A phenylalanine on one of the target's helices lay at the heart of this site, with several binder side chains gathered around its ring. The target was a nucleic acid-binding protein from Thermococcus, or possibly one domain of it, and the binder was an 85-residue minibinder.

Target sequence: MTSLFLDSNVIIEFAKDNPRAVELLEHIFKHSFTAFVNGIVYSEVFFIFIKAKTGKSYWELKKNKSLVKETAEEFLKSLFPMLSIPNFLEVTSEIILLSIEVSRKYGLLPNDALILATCKFYGIKYLVSLDDDFKEACKKEGIVLIDSVEKLKEELTERGIPAKGDKKT

Starting binder: SRKHRIKMIVILMRKLIRQLKNGNLSEREIEKMIFLYKLLLDMFEDLEDEDDDDDDDDEDIEIAEELLEEFLEAIEEAAKKVKRR

The predicted pose of the binder on its target:
Amino acid sequence: MTSLFLDSNVIIEFAKDNPRAVELLEHIFKHSFTAFVNGIVYSEVFFIFIKAKTGKSYWELKKNKSLVKETAEEFLKSLFPMLSIPNFLEVTSEIILLSIEVSRKYGLLPNDALILATCKFYGIKYLVSLDDDFKEACKKEGIVLIDSVEKLKEELTERGIPAKGDKKT
Amino acid sequence: SRKHRIKMIVILMRKLIRQLKNGNLSEREIEKMIFLYKLLLDMFEDLEDEDDDDDDDDEDIEIAEELLEEFLEAIEEAAKKVKRR
Repeated sequence: MTSLFLDSNVIIEFAKDNPRAVELLEHIFKHSFTAFVNGIVYSEVFFIFIKAKTGKSYWELKKNKSLVKETAEEFLKSLFPMLSIPNFLEVTSEIILLSIEVSRKYGLLPNDALILATCKFYGIKYLVSLDDDFKEACKKEGIVLIDSVEKLKEELTERGIPAKGDKKT
Repeated sequence: SRKHRIKMIVILMRKLIRQLKNGNLSEREIEKMIFLYKLLLDMFEDLEDEDDDDDDDDEDIEIAEELLEEFLEAIEEAAKKVKRR
């Protein structure tokens, strides 16, 4: 059973009705994949959802707790199941230490570095994201960036399996 | 969109039901499933009460209602297994 880590980007793009994200997440959840998220993904998706629904700045939201309560109710009934049904991975102190090295090596911003470091720590080979910022780091770390159903199918067929490279060796 | 949300909820419920039938869930995992069941039931009750738009997602709503019954049954069976252990 293939393990996939879901970046906040793909869930946000699903919420925006991006056809590639919709098709990709539907395919992943319909089939026998093991999906993972962590607290970084949860926090990013929820905050972006609040901003999109309210149009308010961070400081305006701090002043208006009733607006946050209303938006949390909407989130609970919309995107929250997509974050709660996957397996939840903890962000440990070891992952934090790995993430600073990821930022030093690849220039990834803190949340992206924590996401990649989580994949490294748990040995998750596939990162699901439409964010091109991951491309170099994933390539260098042996993590496959999945940005479409076509890419996912390609990686899981005989043509997409590393055995092709082994045959040439 | 309401169409994509309903379709995704159907897909997620099928996955949860499979996990309940095939897994050795802890008591805490069963509590999470009960929470999700109540949440999804509440969502579908709200969707049934929403606007007069007669779109083609009525079939997915009917499937979701059927799956909610199956989900509750799967939770009850999984809870029995935990008590027997």

That phenylalanine was F29. The binder's first helix ran past it and the target's E26, while the second lay along the target's L76, K77 and F80. Nothing was measured: the structures were predicted, and every effect on binding reflects a model's assessment of the interface. Each candidate was made from the best design so far, called the parent, and compared with it.

## Candidate 1: M8N

M8N made the predicted affinity far lower. Binder M8, on the first helix, had nestled among the target's F14, L25, E26, F29 and M82. With asparagine there, the model could not place the binder reliably. A short, polar amide was probably a poor substitute for a long, flexible side chain in this largely hydrophobic pocket.

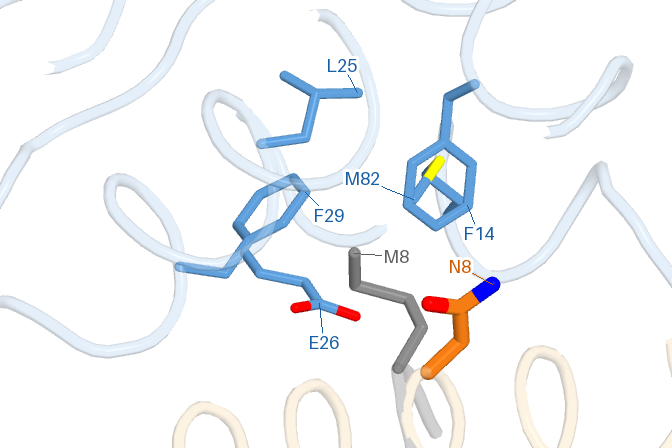
M8N beside the target's F14, L25, E26, F29 and M82, with the old side chain in gray, the new one in orange and target residues in blue. The close-ups each come from a single predicted structure, whose polar contacts are dashed; a bond that most other predictions lack is treated as absent in the text.

## Candidate 2: K15E+F35W

K15E+F35W was disfavored by the calculation. Binder K15 had rested on target F29 and hydrogen-bonded to the backbone of target F33, while F35, on the second helix, had leaned against target F80. No dependable pose emerged. The reversed charge, the larger ring or both may have been responsible.

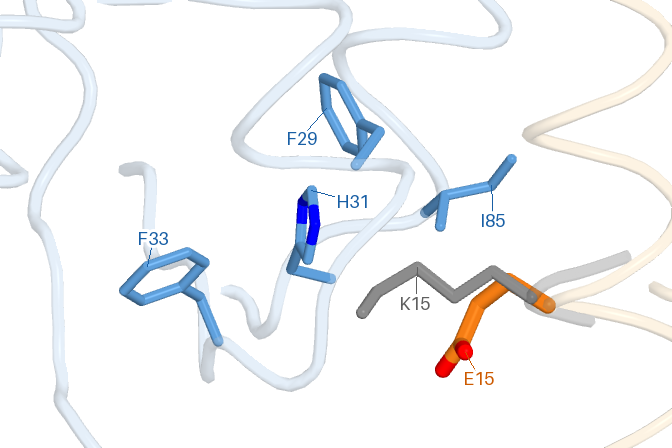
K15E near the target's F29, H31, F33 and I85.

## Candidate 3: K32N

With K32N, the design was much less likely to bind, by the model. Binder K32 had reached from the second helix to hydrogen-bond with the backbone of target S84. Asparagine can also donate a hydrogen bond but may have been too short, although the pose was too uncertain to confirm this.

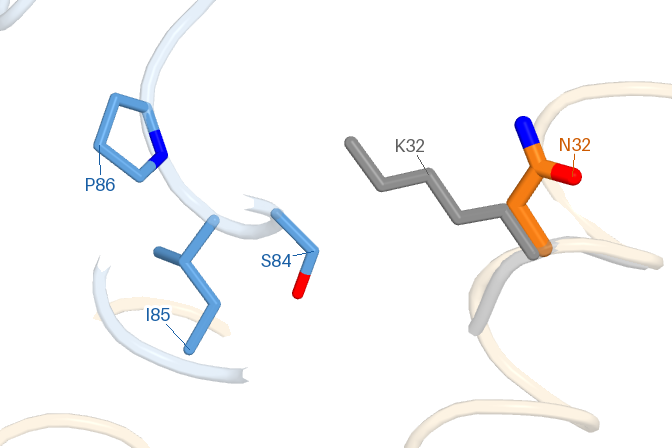
K32N laid onto the parent's pose, near the target's S84, I85 and P86.

## Candidate 4: H4N+D42E

H4N+D42E raised the predicted affinity and became the parent. Binder N4 kept the histidine's hydrogen bond to target D17 and its contact with V22. On the second helix, D42 had only grazed target K77, whereas the longer E42 lay against it and formed a salt bridge. Binder L39 also picked up target P81. The added reach was a plausible cause, though neither edit was tested alone.

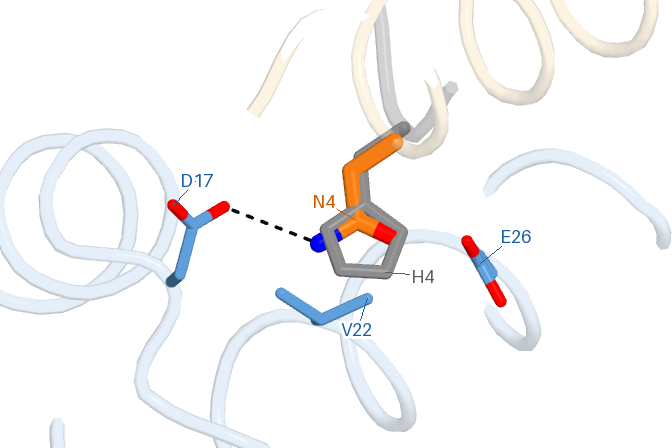
H4N with the target's D17, V22 and E26.

## Candidate 5: R5T+L12N

For R5T+L12N, predicted affinity was lower. Binder T5 settled against target S78, which the arginine had hardly reached. L12 had covered the target's F29, P81 and I85, but N12 let go of P81, and binder K15 slipped off F29. Placing an amide on this nonpolar patch probably cost more than the threonine could add.

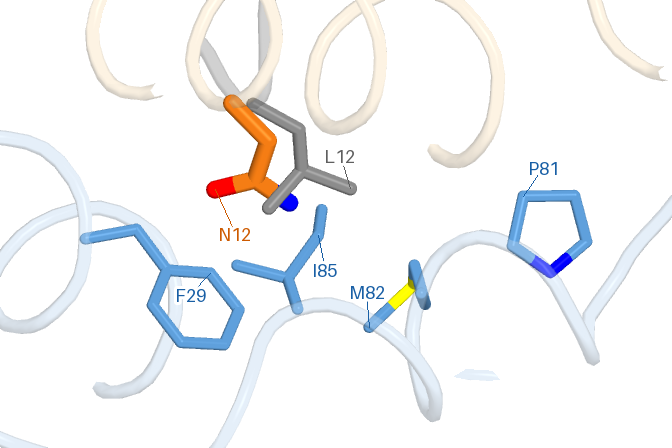
L12N among the target's F29, P81, M82 and I85.

## Candidate 6: I11N+M43W

The calculation disfavored I11N+M43W. Binder I11 had spanned the target's E26, F29 and K30, and N11 no longer met E26. W43 added target S78 to the methionine's contacts with K77 and P81, while binder L39 shifted from target P81 to F80 and K15 left F29. Either the polar residue beside F29 or the bulky tryptophan could have unsettled the fit.

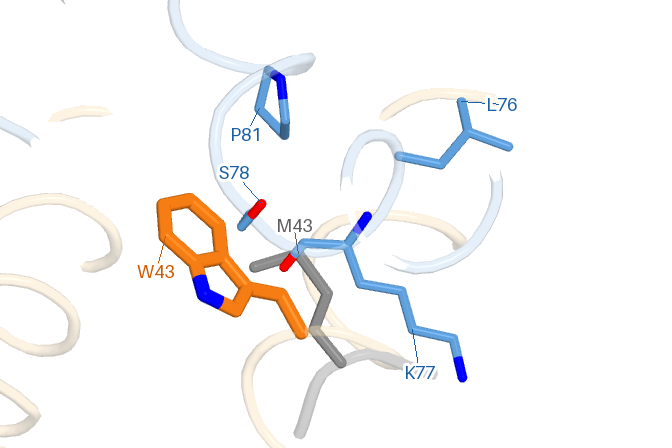
M43W beside the target's L76, K77, S78 and P81.

## Candidate 7: M8E+E42W

M8E+E42W left the design far less likely to bind, by the model, and its placement was uncertain. Binder position 8 now brought a negative charge to the hydrophobic pocket, close to target E26, and W42 could not form a salt bridge with target K77. The first edit echoed M8N, but its share of the loss could not be separated.

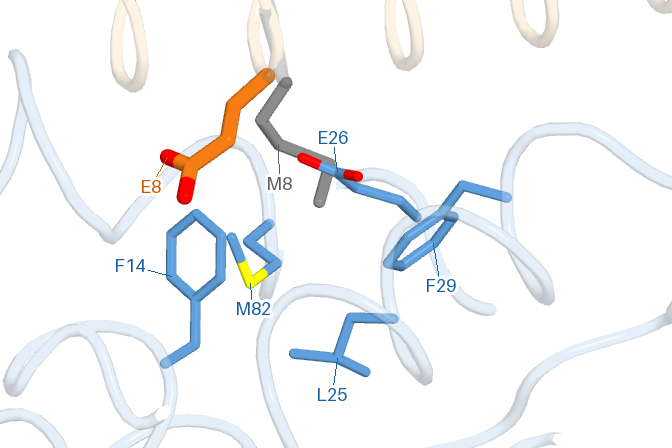
M8E laid onto the parent's pose, among the target's F14, L25, E26, F29 and M82.

## Candidate 8: L12Y+K15S

Predicted affinity fell sharply with L12Y+K15S. Both binder positions had touched target F29, with L12 also meeting P81 and I85, and K15 bonding to the F33 backbone. The model found no convincing arrangement. Tyrosine may have crowded the leucine's space, and serine may have been too small to cover the target's ring.

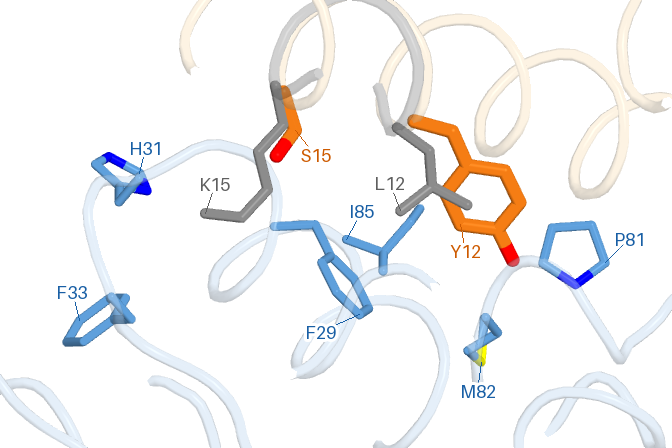
L12Y+K15S near the target's F29, H31, F33, P81, M82 and I85.

## Candidate 9: L39V

L39V was favored by the calculation and was carried forward. The valine kept the leucine's contacts with the target's L76 and P81. Nearby, binder F35 gained target L76 and M43 gained S78, although binder K15 lost its hydrogen bond to the F33 backbone. The smaller hydrophobic side chain may have let the second helix sit more snugly.

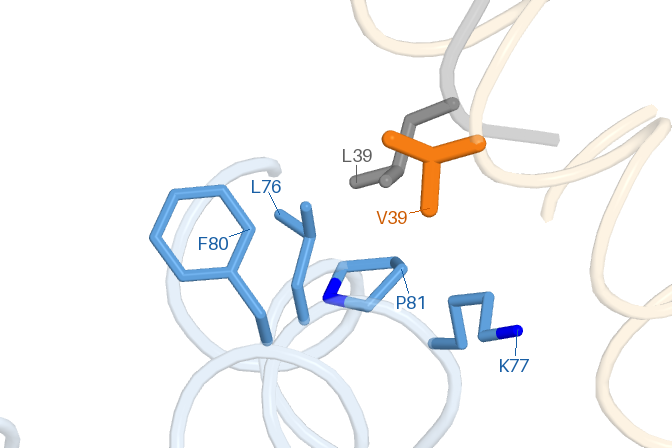
L39V with the target's L76, K77, F80 and P81.

## Candidate 10: E42N

E42N gave a much lower predicted affinity. In this parent, binder E42 lay against target K77, near the like-charged E73. The shorter, neutral asparagine scarcely reached K77, and binder V39 and M43 both lost target P81, despite some new contacts on the first helix. Glutamate's length and attraction to the lysine apparently outweighed any repulsion from E73.

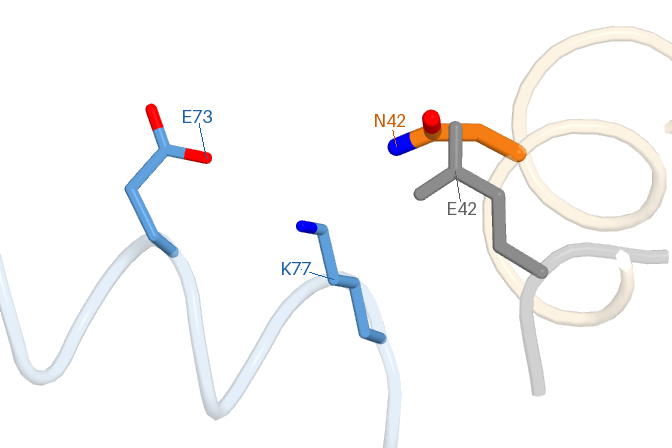
E42N near the target's E73 and K77.

## Candidate 11: K7L+K15L

K7L+K15L left the predicted affinity essentially unchanged, and the parent stayed. Binder L7 still touched target E26, giving up both the lysine's salt bridge and its awkward proximity to target K30, changes that may have cancelled. L15 covered the target's F29 and I85 as K15 had, suggesting that the lysine's hydrocarbon stem did much of its work.

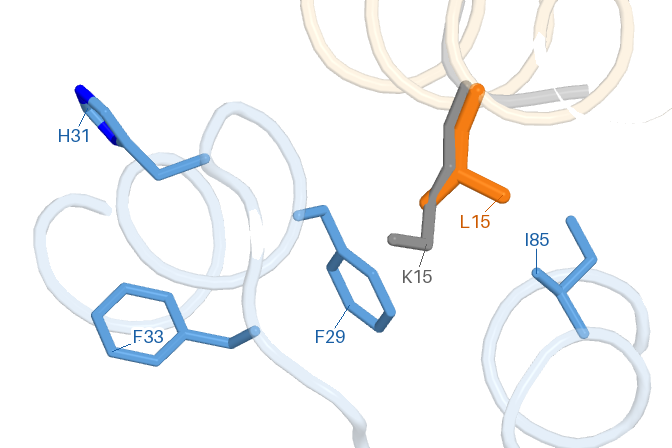
K15L beside the target's F29, H31, F33 and I85.

## Candidate 12: S1Y+I11V

The calculation strongly disfavored S1Y+I11V. At the binder's tip, S1 had made a backbone hydrogen bond to target D17, which Y1 merely brushed. V11 held on to the target's F29 and K30 but fell short of E26. Binder K7 lost E26 too, salt bridge included, and V39 lost target P81. Either edit could have loosened the first helix.

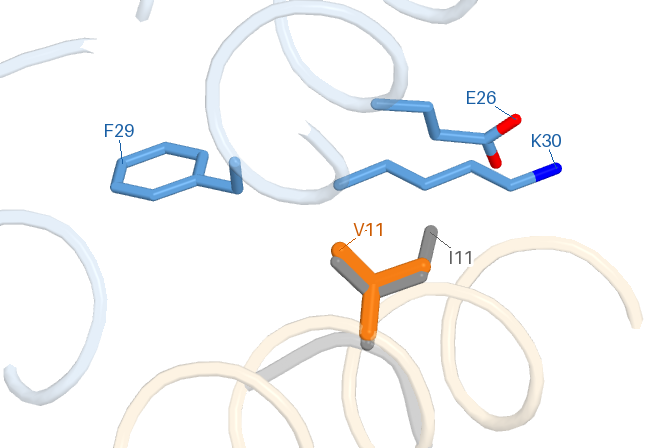
I11V with the target's E26, F29 and K30.

## Candidate 13: K7R+Q19D

K7R+Q19D was more likely to bind, by the model, and took over as the parent. Binder R7 kept the salt bridge to target E26 without lying against that residue, and escaped the like charge of target K30. Binder position 19 made no lasting contact as either glutamine or aspartate. Reduced repulsion may have helped, but an indirect effect of D19 could not be excluded.

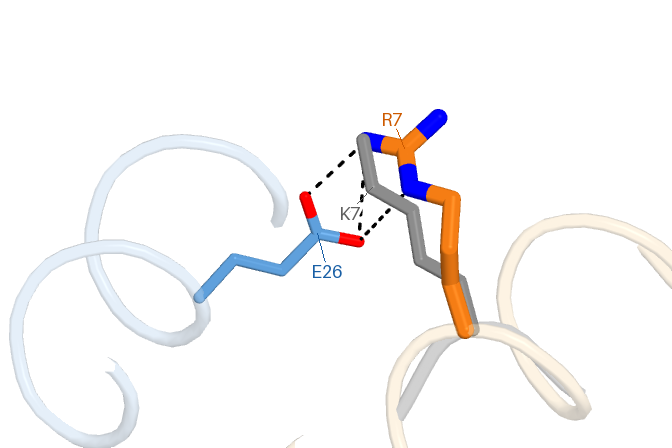
K7R next to the target's E26.

## Candidate 14: R5M

With R5M, predicted affinity stayed about level, so the edit was not kept. Binder R5 had no consistent partner, while methionine reached the target's F14, S78 and L79, and binder L12 gained target M82. However, binder M43 came away from the target's S78 and P81, so gains on one helix may have been offset on the other.

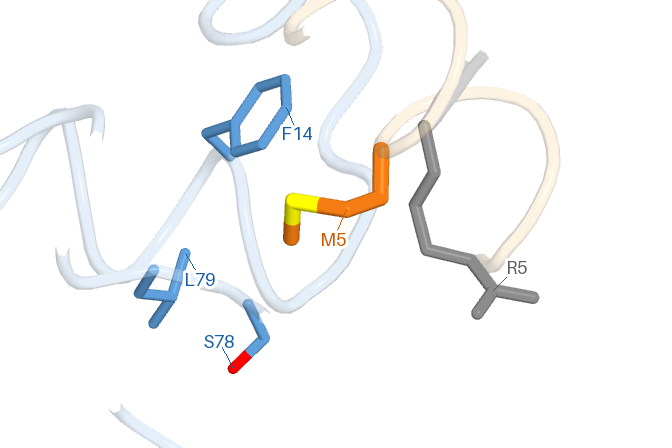
R5M beside the target's F14, S78 and L79.

## Candidate 15: M33F

The calculation was indifferent to M33F, and the parent was retained. Binder position 33, on the second helix, had no regular contact with the target before or after, so the ring presumably had nothing to offer the interface.

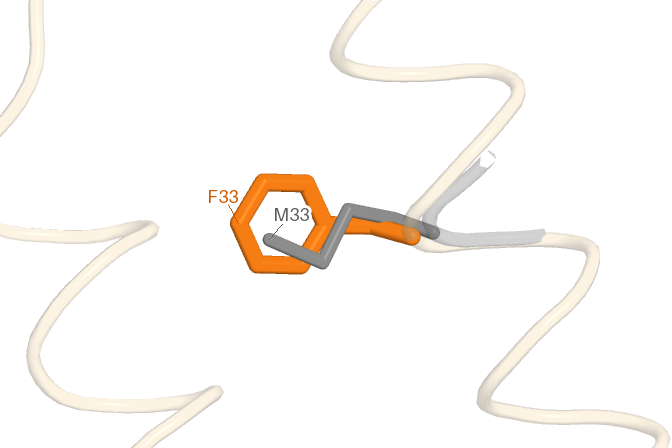
M33F, with no target residue close enough to be drawn.

## Candidate 16: K15R+F35Q

K15R+F35Q lowered the predicted affinity. Binder R15 traded the lysine's contacts with the target's F29 and I85 for hydrogen bonds to the backbone of H31 and F33. Binder Q35 abandoned the target's L76 and F80, which the phenylalanine had covered. The new polar bonds apparently did not make up for the hydrophobic contact lost at the two positions.

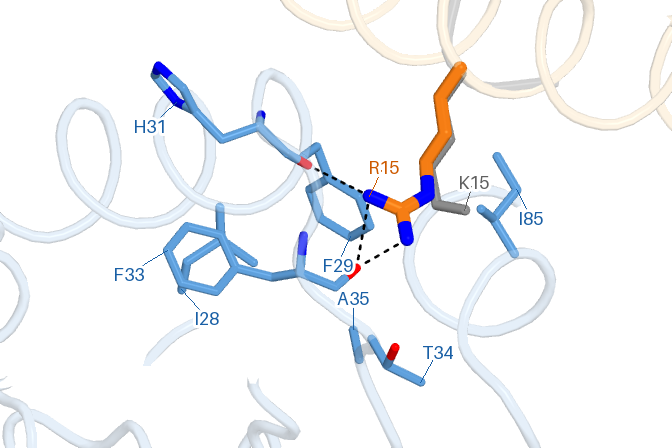
K15R near the target's F29, H31, F33 and I85.

## The final design

Candidate 13 was the best overall, carrying H4N+K7R+Q19D+L39V+D42E. Its predicted affinity was far higher than the starting binder's, and the model was confident of its interface.

Final binder: SRKNRIRMIVILMRKLIRDLKNGNLSEREIEKMIFLYKVLLEMFEDLEDEDDDDDDDDEDIEIAEELLEEFLEAIEEAAKKVKRR

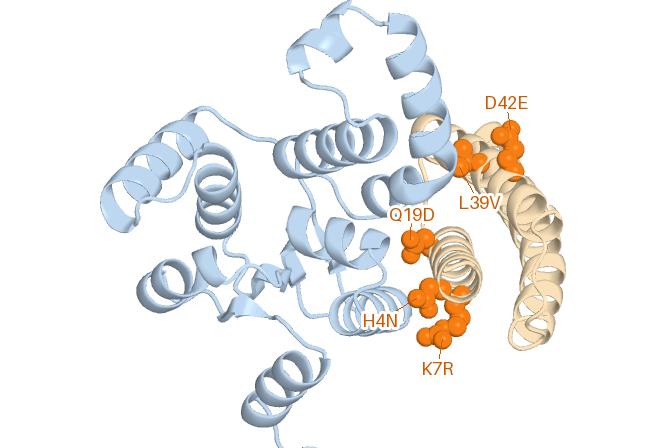
The whole final complex, with the target in pale blue, the binder in pale orange and side chains that differ from the start as orange spheres.

## What this target wants

On the binder's first helix, the predictions favored a hydrophobic face around target F29: methionine at 8 in the pocket by F14, L25 and M82, isoleucine at 11, leucine at 12, and lysine or leucine at 15. Polar partners flanked it, with binder S1 and N4 bonding to target D17 and R7 pairing with target E26. Much of this evidence came from paired edits.

On the second helix, they favored lysine at 32 reaching the backbone of target S84, a compact valine at 39 against target L76 and P81, and glutamate at 42 beside target K77. The best design also kept binder F35 on the target's L76 and F80, and M43 and D46 at target K77.

The clearest things to avoid were short, polar replacements at binder positions 8, 32 and 42, where asparagine alone caused large predicted losses. Extra contacts, such as those from methionine at 5, brought no predicted benefit when existing ones were lost along the way.